Designing a nanobody against an Acetobacterium DUF2922 protein

The target is a DUF2922 domain-containing protein from Acetobacterium.

Target sequence: MAEFKLAMVFKNAVDKNVSMTIPDVKPTVTQAEAVALMDTILTTGIFTPNNIAMVSKVDCKMVETTTSDFYNVP

Starting nanobody, numbered sequentially like the target: EVQLVESGGGLVQAGESLRLSCAASGSDGEIKFIGWYRQPPGKQREGVAAIFVLGLILYAESVKGRFAISKANAKNTVYLQMNSLRPEDTAVYYCKVFHEDRLYWGQGTQVTVSS

Structure prediction before any mutation:
Amino acid sequence: MAEFKLAMVFKNAVDKNVSMTIPDVKPTVTQAEAVALMDTILTTGIFTPNNIAMVSKVDCKMVETTTSDFYNVP
Amino acid sequence: EVQLVESGGGLVQAGESLRLSCAASGSDGEIKFIGWYRQPPGKQREGVAAIFVLGLILYAESVKGRFAISKANAKNTVYLQMNSLRPEDTAVYYCKVFHEDRLYWGQGTQVTVSS
Repeated sequence: MAEFKLAMVFKNAVDKNVSMTIPDVKPTVTQAEAVALMDTILTTGIFTPNNIAMVSKVDCKMVETTTSDFYNVP
Repeated sequence: EVQLVESGGGLVQAGESLRLSCAASGSDGEIKFIGWYRQPPGKQREGVAAIFVLGLILYAESVKGRFAISKANAKNTVYLQMNSLRPEDTAVYYCKVFHEDRLYWGQGTQVTVSS
């Protein structure tokens, strides 16, 4: 069973990376949708970790985790 | 063109719950962000909870585990369920929406929590 998450990284005003992750996203999320979300997070600015504003996008990855089932007790 | 109406505020005792609602009218497109802010007496407005597209939900540290933001089946209404209220939660609560590259604010609803 595959699980997908969206891992986003931003840069703050003192040039440090800030990470945000959305667990359990649909695998059909497009690049355009993910980038638009990052832009919305920057524009709204509702939370400023450590009171330092985020100022730019750095990275966005769709992360897939797959578990293979090799043996189960009958 | 988007109009925001907050409701559900009032006077309650510590430990009780309130449910705020924010109804957005005049929007025909996707609302990319809906957030709740509050302004305690004599303090600056601060972020409380927000819901974005793609299922991202953020909370202020002071309200995690006590407040829950949600959307109604109708796309135009967002709720803030406030449980285990404390006197420090006393504030005017504001709804904010980001729609078509514009930010809109509601007029606010008063929440007062007495000990």

Every structure and binding effect here is a computer prediction, not a measurement.

Imagine the starting binder, our first baseline, with only L58M changed in CDR2. How would its affinity compare? Result: predicted affinity is roughly unchanged. Leu58 rests against the target's Phe47, and methionine, similarly sized and also hydrophobic, does the same job. The baseline keeps leucine.

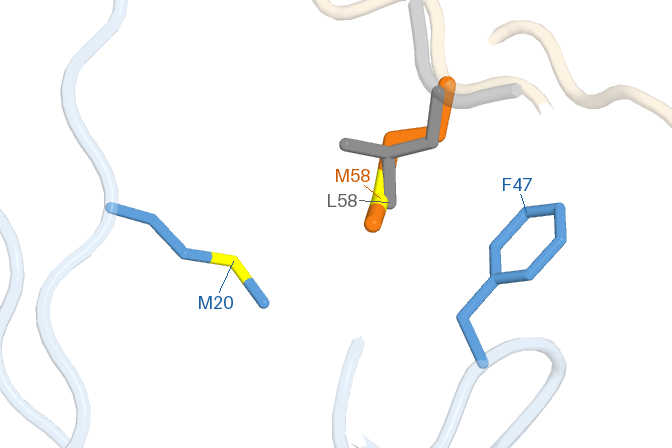
L58M near target Met20 and Phe47, with the old side chain in gray, the new one in orange and target residues in blue. The close-ups each come from a single predicted structure, whose polar contacts are dashed; a bond that most other predictions lack is treated as absent in the text.

Would a variant with K32L and F33S in CDR1, plus L58V and Y59W in CDR2, bind less well than the baseline? Result: yes, far less well in the prediction. In the baseline, Phe33 covers the target's Thr44 and Ile46, while Lys32 and Tyr59 only graze its Thr40 and Phe47, respectively. The variant cannot be placed reliably. Shrinking Phe33 and Leu58 plausibly removes useful hydrophobic surface, but no single mutation can be blamed.

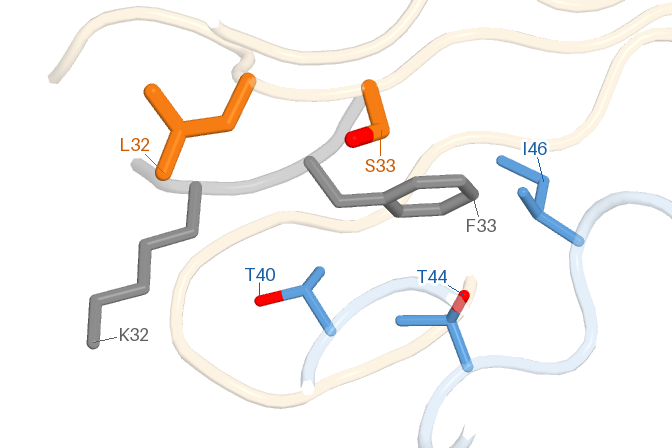
F33S and K32L, with target Thr40, Thr44 and Ile46.

Does combining F33W, A50F, F52I and Y59R leave binding intact? Result: no, predicted binding is badly impaired. The binder's Phe52, in CDR2, lies across target Leu37, Thr40, Ile41 and Ile46, and its Phe33 and Ala50 also meet Ile46. Enlarging those two while removing the ring at 52 may spoil a close fit, though no dependable structure emerges to show it.

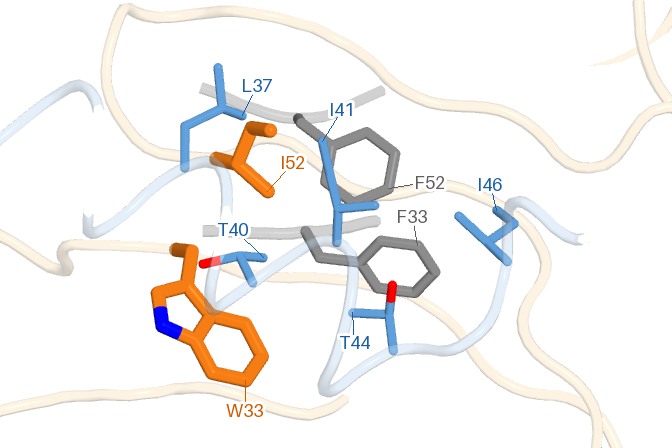
F52I and F33W, with target Leu37, Thr40, Ile41, Thr44 and Ile46.

Plainly, do F33D, F52V and L58V together help or harm? Result: they do great harm to predicted binding. Again the binder finds no convincing position. Valines offer less surface than Phe52 and Leu58, and aspartate brings a charge to the spot beside target Ile46, where burying it would probably be costly.

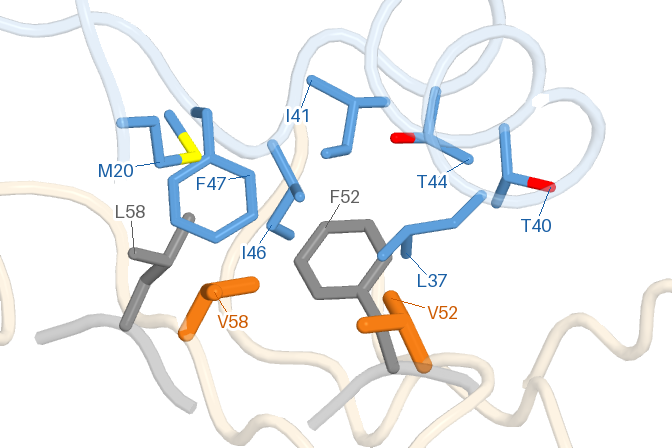
F52V and L58V, with target residues including Leu37, Ile41 and Phe47.

Suppose the only mutation is Y59F. How does affinity compare with the baseline? Result: it is predicted to be about the same. Either ring just brushes the target's Phe47, so the tyrosine hydroxyl seems to contribute little. Tyr59 stays.

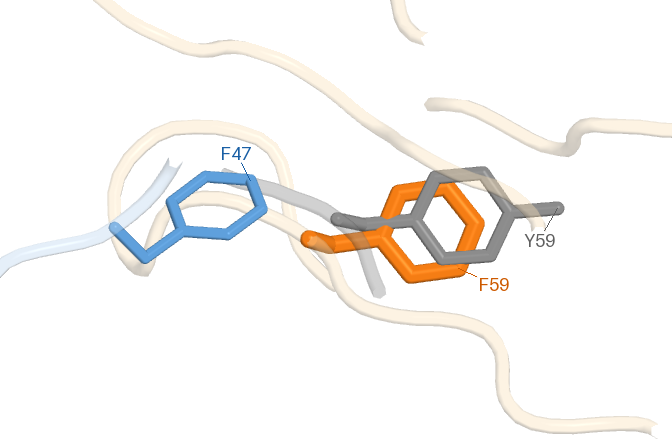
Y59F beside target Phe47.

Would L54T, L56D, L58I and Y59H, all in CDR2, weaken binding? Result: yes, the variant is expected to bind less well. In the baseline, Leu54 touches target Val29 and Leu37, and Leu56 touches target Ile22 and Ile41. The variant sits differently, with Thr54, Asp56 and His59 making no lasting contact, although Ile58 reaches target Ile46 and Phe47. Polar side chains probably suit this greasy patch poorly.

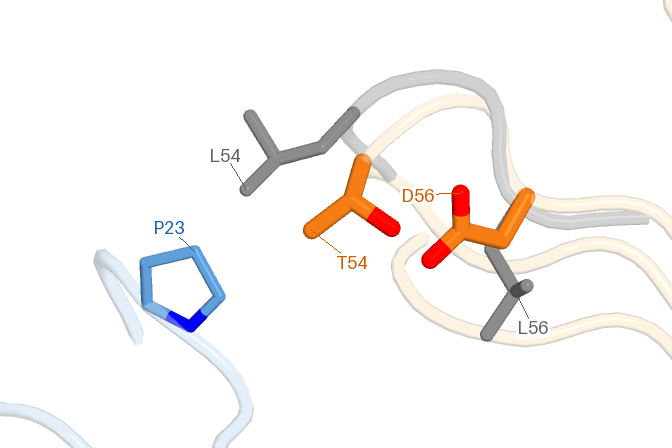
L54T and L56D near target Pro23, with the old binder overlaid on the new pose.

Does binding survive F33Y, F52M and L56N? Result: no, it is predicted to fall sharply. Position 33 gains a hydroxyl, 52 loses its ring, and 56 turns polar where it faced the target's Ile22 and Ile41. Any of these could disturb hydrophobic packing, and the modelled placement is too uncertain to say which does.

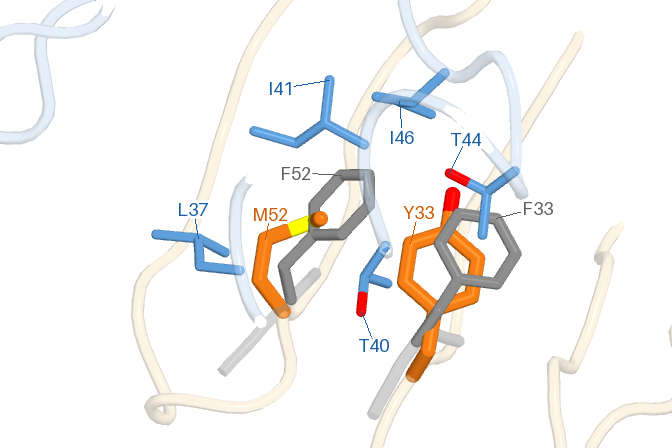
F52M and F33Y, with target Leu37, Thr40, Ile41, Thr44 and Ile46.

Is F33V alone a help or a harm? Result: a harm, with weaker predicted binding. Valine touches target Thr40 but gives up the phenylalanine's contacts with Thr44 and Ile46. The binder's Leu103 now meets Thr44, without making up the loss. Being hydrophobic is apparently not enough at 33, where the side chain also needs reach. The starting design remains the baseline.

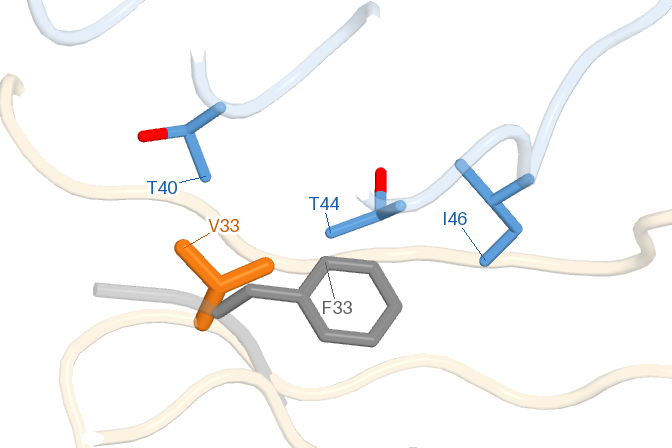
F33V, with target Thr40, Thr44 and Ile46.

Picture a version carrying K32R, L54G, L56F and, in CDR3, L103Q. How would its affinity compare? Result: predicted affinity is higher, and this becomes the baseline. Phe56 spreads over target Ile22, Val25, Val29 and Leu37, covering the residues that Leu54 used to touch. Gly54 makes no stable contact, and the binder's Val53 leaves Leu37. One broad ring seems to do the work of several smaller side chains.

Hydrogen bonds appear too. Arg32 bonds to target Thr40, which lysine only grazed, and Gln103 bonds to the backbone of target Thr43, where leucine had no regular partner. The binder's framework Gly47 pairs backbone to backbone with target Ile46, while its Phe33 adds target Thr40 and its Leu58 adds target Ile22. The credit belongs to the mutations as a set.

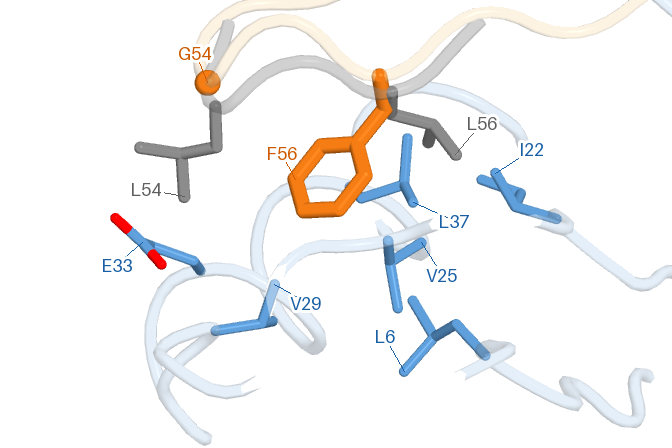
L56F and L54G, with target residues including Ile22, Val25, Val29 and Leu37, and the old binder overlaid on the new pose.

Would K96T, at the base of CDR3, bind less well than this baseline? Result: yes, far less well by prediction. Lys96 donates a hydrogen bond to the backbone of target Thr44, at the end of a helix, where exposed carbonyls welcome a positive group. Threonine loses that bond and only skims target Ile46. The binder shifts, its framework Tyr37 loses both a bond to the Thr44 backbone and contact with Ile46, and Gly47 loses its backbone pairing. The long lysine appears to anchor this whole network.

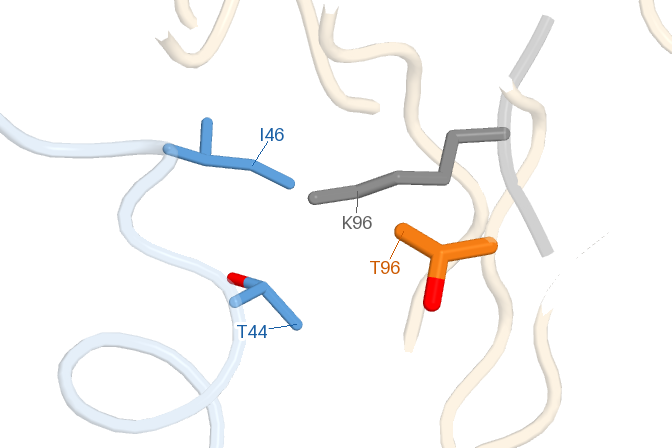
K96T, with target Thr44 and Ile46.

Does K96R leave binding intact? Result: yes, predicted binding is essentially untouched. Arginine, also long and positive, keeps the bond to the target's Thr44 backbone, which supports the anchor idea. The binder's Ala50 loses target Ile46, its Phe98 loses target Thr40, and Gln103 loses its hydrogen bond, at no evident net cost. Lys96 is retained.

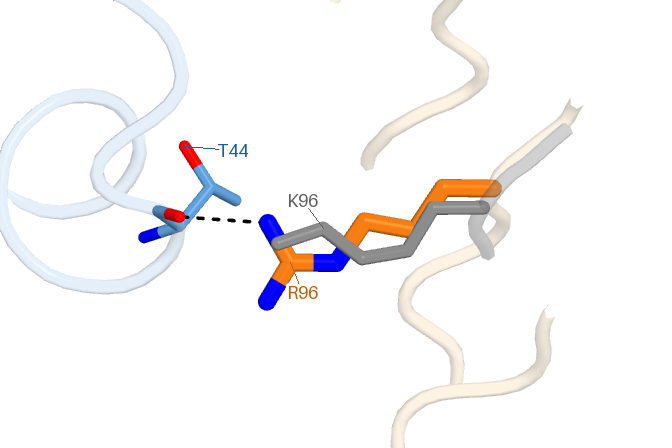
K96R beside target Thr44.

Do F33N, L58I and Y59I help or hurt? Result: they hurt predicted binding severely. Phe33 spans target Thr40, Thr44 and Ile46, but the small, polar Asn33 meets only Thr44. Ile58 keeps target Ile22, Ile41 and Phe47 while losing Met20, and Ile59 drops away from Phe47. The binder's Gly47 and Lys96 lose their hydrogen bonds, and its Tyr37 switches from the Thr44 backbone to that of Ile46. New contacts by Ala50 and Phe52 evidently do not compensate.

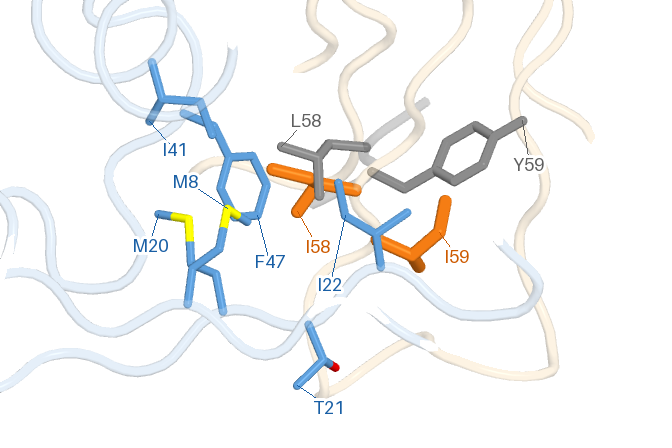
L58I and Y59I, with target residues including Met20, Ile22, Ile41 and Phe47.

Imagine F52W as the sole difference from the baseline. Where does affinity go? Result: far lower, according to the prediction. Phe52 sits against Leu37, Thr40 and Ile41 on the target's helix. Tryptophan keeps Leu37 and Thr40 but trades Ile41 for Ala36, and the binder's Ala50 and Phe98 lose hold of target Ile46 and Thr40, respectively. The larger ring probably cannot settle into the same space.

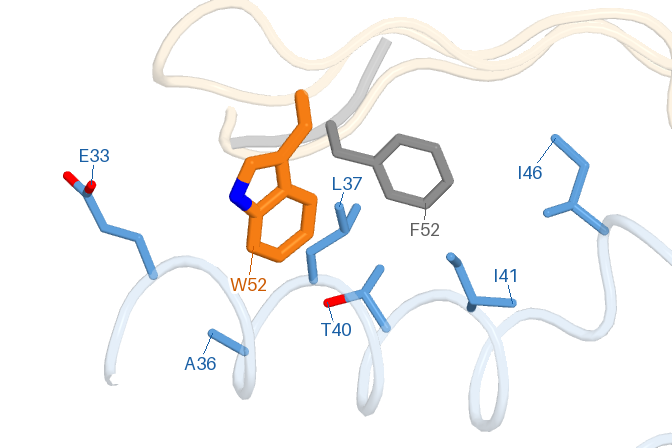
F52W, with target residues including Ala36, Leu37, Thr40 and Ile41.

Would the F33M variant bind less well than the baseline? Result: no, it is predicted to bind better, and it becomes the baseline. Methionine gives up target Thr40 but keeps Thr44 and Ile46, the residues valine missed. The binder's Gln103 now also leans on Thr44, while its Ala50 leaves Ile46. These contacts alone do not explain the gain, but a long, flexible hydrophobic chain may fit here more comfortably than a rigid ring.

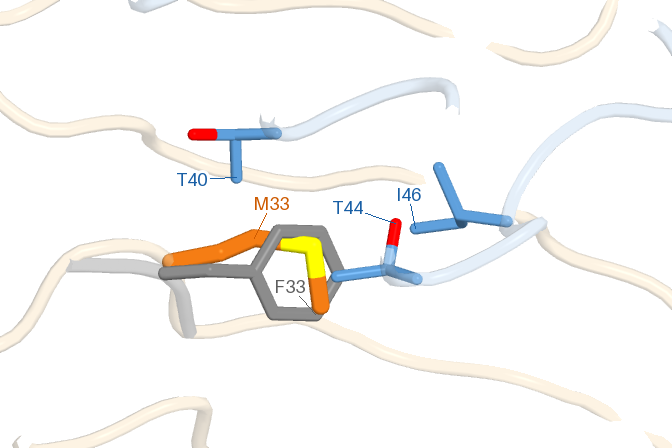
F33M, with target Thr40, Thr44 and Ile46.

Does F52Q preserve binding? Result: no, the predicted loss is large. Glutamine still meets target Leu37 and Thr40 but, like tryptophan, misses Ile41. Lys96 loses its anchoring bond, and the binder's Phe98 comes off target Thr40 and Thr43. Fresh contacts from Arg32, Phe56 and Leu58 do not rescue it. Both single substitutions suggest that position 52 needs the right hydrophobic shape to reach Ile41.

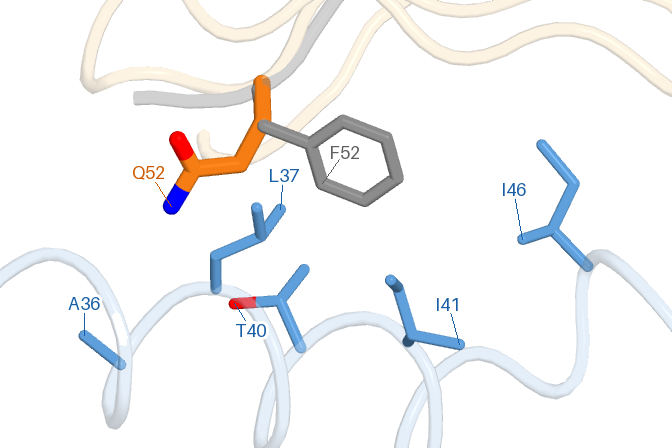
F52Q, with target residues including Leu37, Thr40 and Ile41.

Taken together, are V53R, L58M and R102V helpful or harmful? Result: helpful to predicted binding, and all are carried into the new baseline. Neither position 53 in CDR2 nor 102 in CDR3 holds a steady contact, before or after. Met58 fills the same site as leucine, among target Met8, Met20, Ile22, Ile41 and Phe47, so the contacts leave the gain unexplained. L58M was neutral in the starting design, and its share here is unknown.

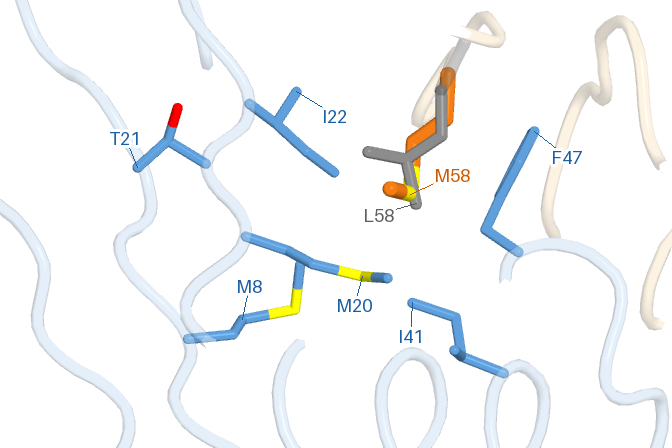
L58M, with target residues including Met8, Met20, Ile22, Ile41 and Phe47.

Consider changing only F56W. How would affinity compare? Result: predicted affinity is lower, so Phe56 stays. Both rings touch target Ile22, Val25, Val29 and Leu37. Tryptophan adds Leu6 and loses the target's Glu33, and the binder's Arg32 gains a hydrogen bond to target Thr40. The contacts give no clear cause, though the bulkier ring may fit less snugly.

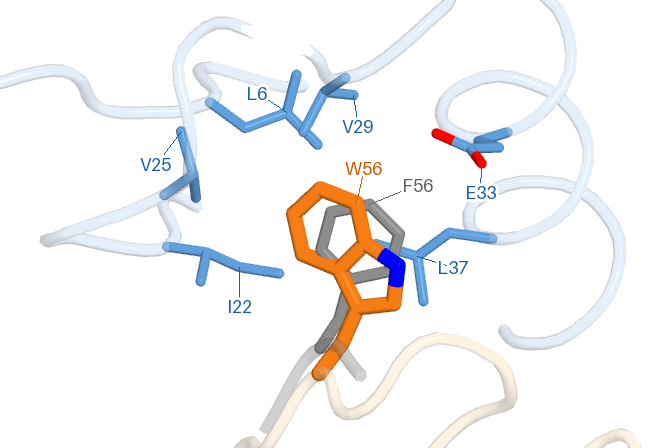
F56W, with target Leu6, Ile22, Val25, Val29, Glu33 and Leu37.

The best design overall carries K32R, F33M, V53R, L54G, L56F, L58M, R102V and L103Q. It is predicted to bind far better than the starting nanobody, with a confidently modelled interface.

Final sequence: EVQLVESGGGLVQAGESLRLSCAASGSDGEIRMIGWYRQPPGKQREGVAAIFRGGFIMYAESVKGRFAISKANAKNTVYLQMNSLRPEDTAVYYCKVFHEDVQYWGQGTQVTVSS

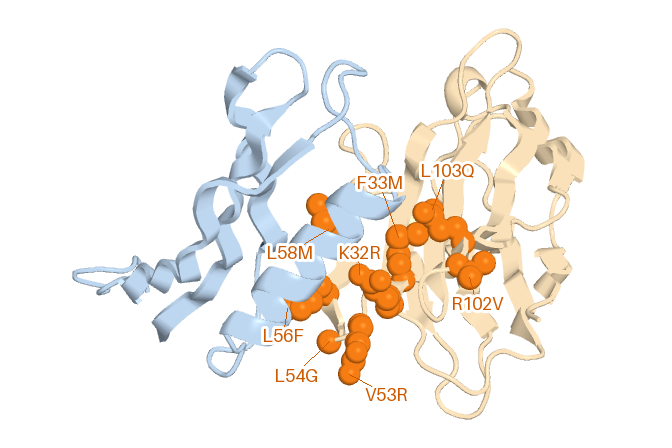
The final complex, with the target in pale blue, the binder in pale orange and side chains that differ from the start as orange spheres.

For this target, the predictions favor well-fitted hydrophobic side chains at the heart of the interface. On the binder, that means phenylalanine at 52 against target Leu37, Thr40 and Ile41, and phenylalanine at 56 over target Ile22, Val25, Val29, Glu33 and Leu37. Methionine or leucine at 58 suits the site between target Met8, Met20, Ile22, Ile41 and Phe47. Methionine is preferred at 33, against target Thr44 and Ile46, while the binder's Phe98 covers target Thr40, Thr43 and Thr44.

The predictions also favor hydrogen bonds to the target's backbone where its helix runs into a loop. Lysine or arginine at binder position 96 reaches Thr44, as does Tyr37, while the binder's Gly47 pairs with Ile46 and its Gln103 reaches Thr43. The changes they disfavor are a short side chain at 33 or 96, glutamine at 52, tryptophan at 52 or 56, and combinations that make several of the hydrophobic positions smaller or more polar at once.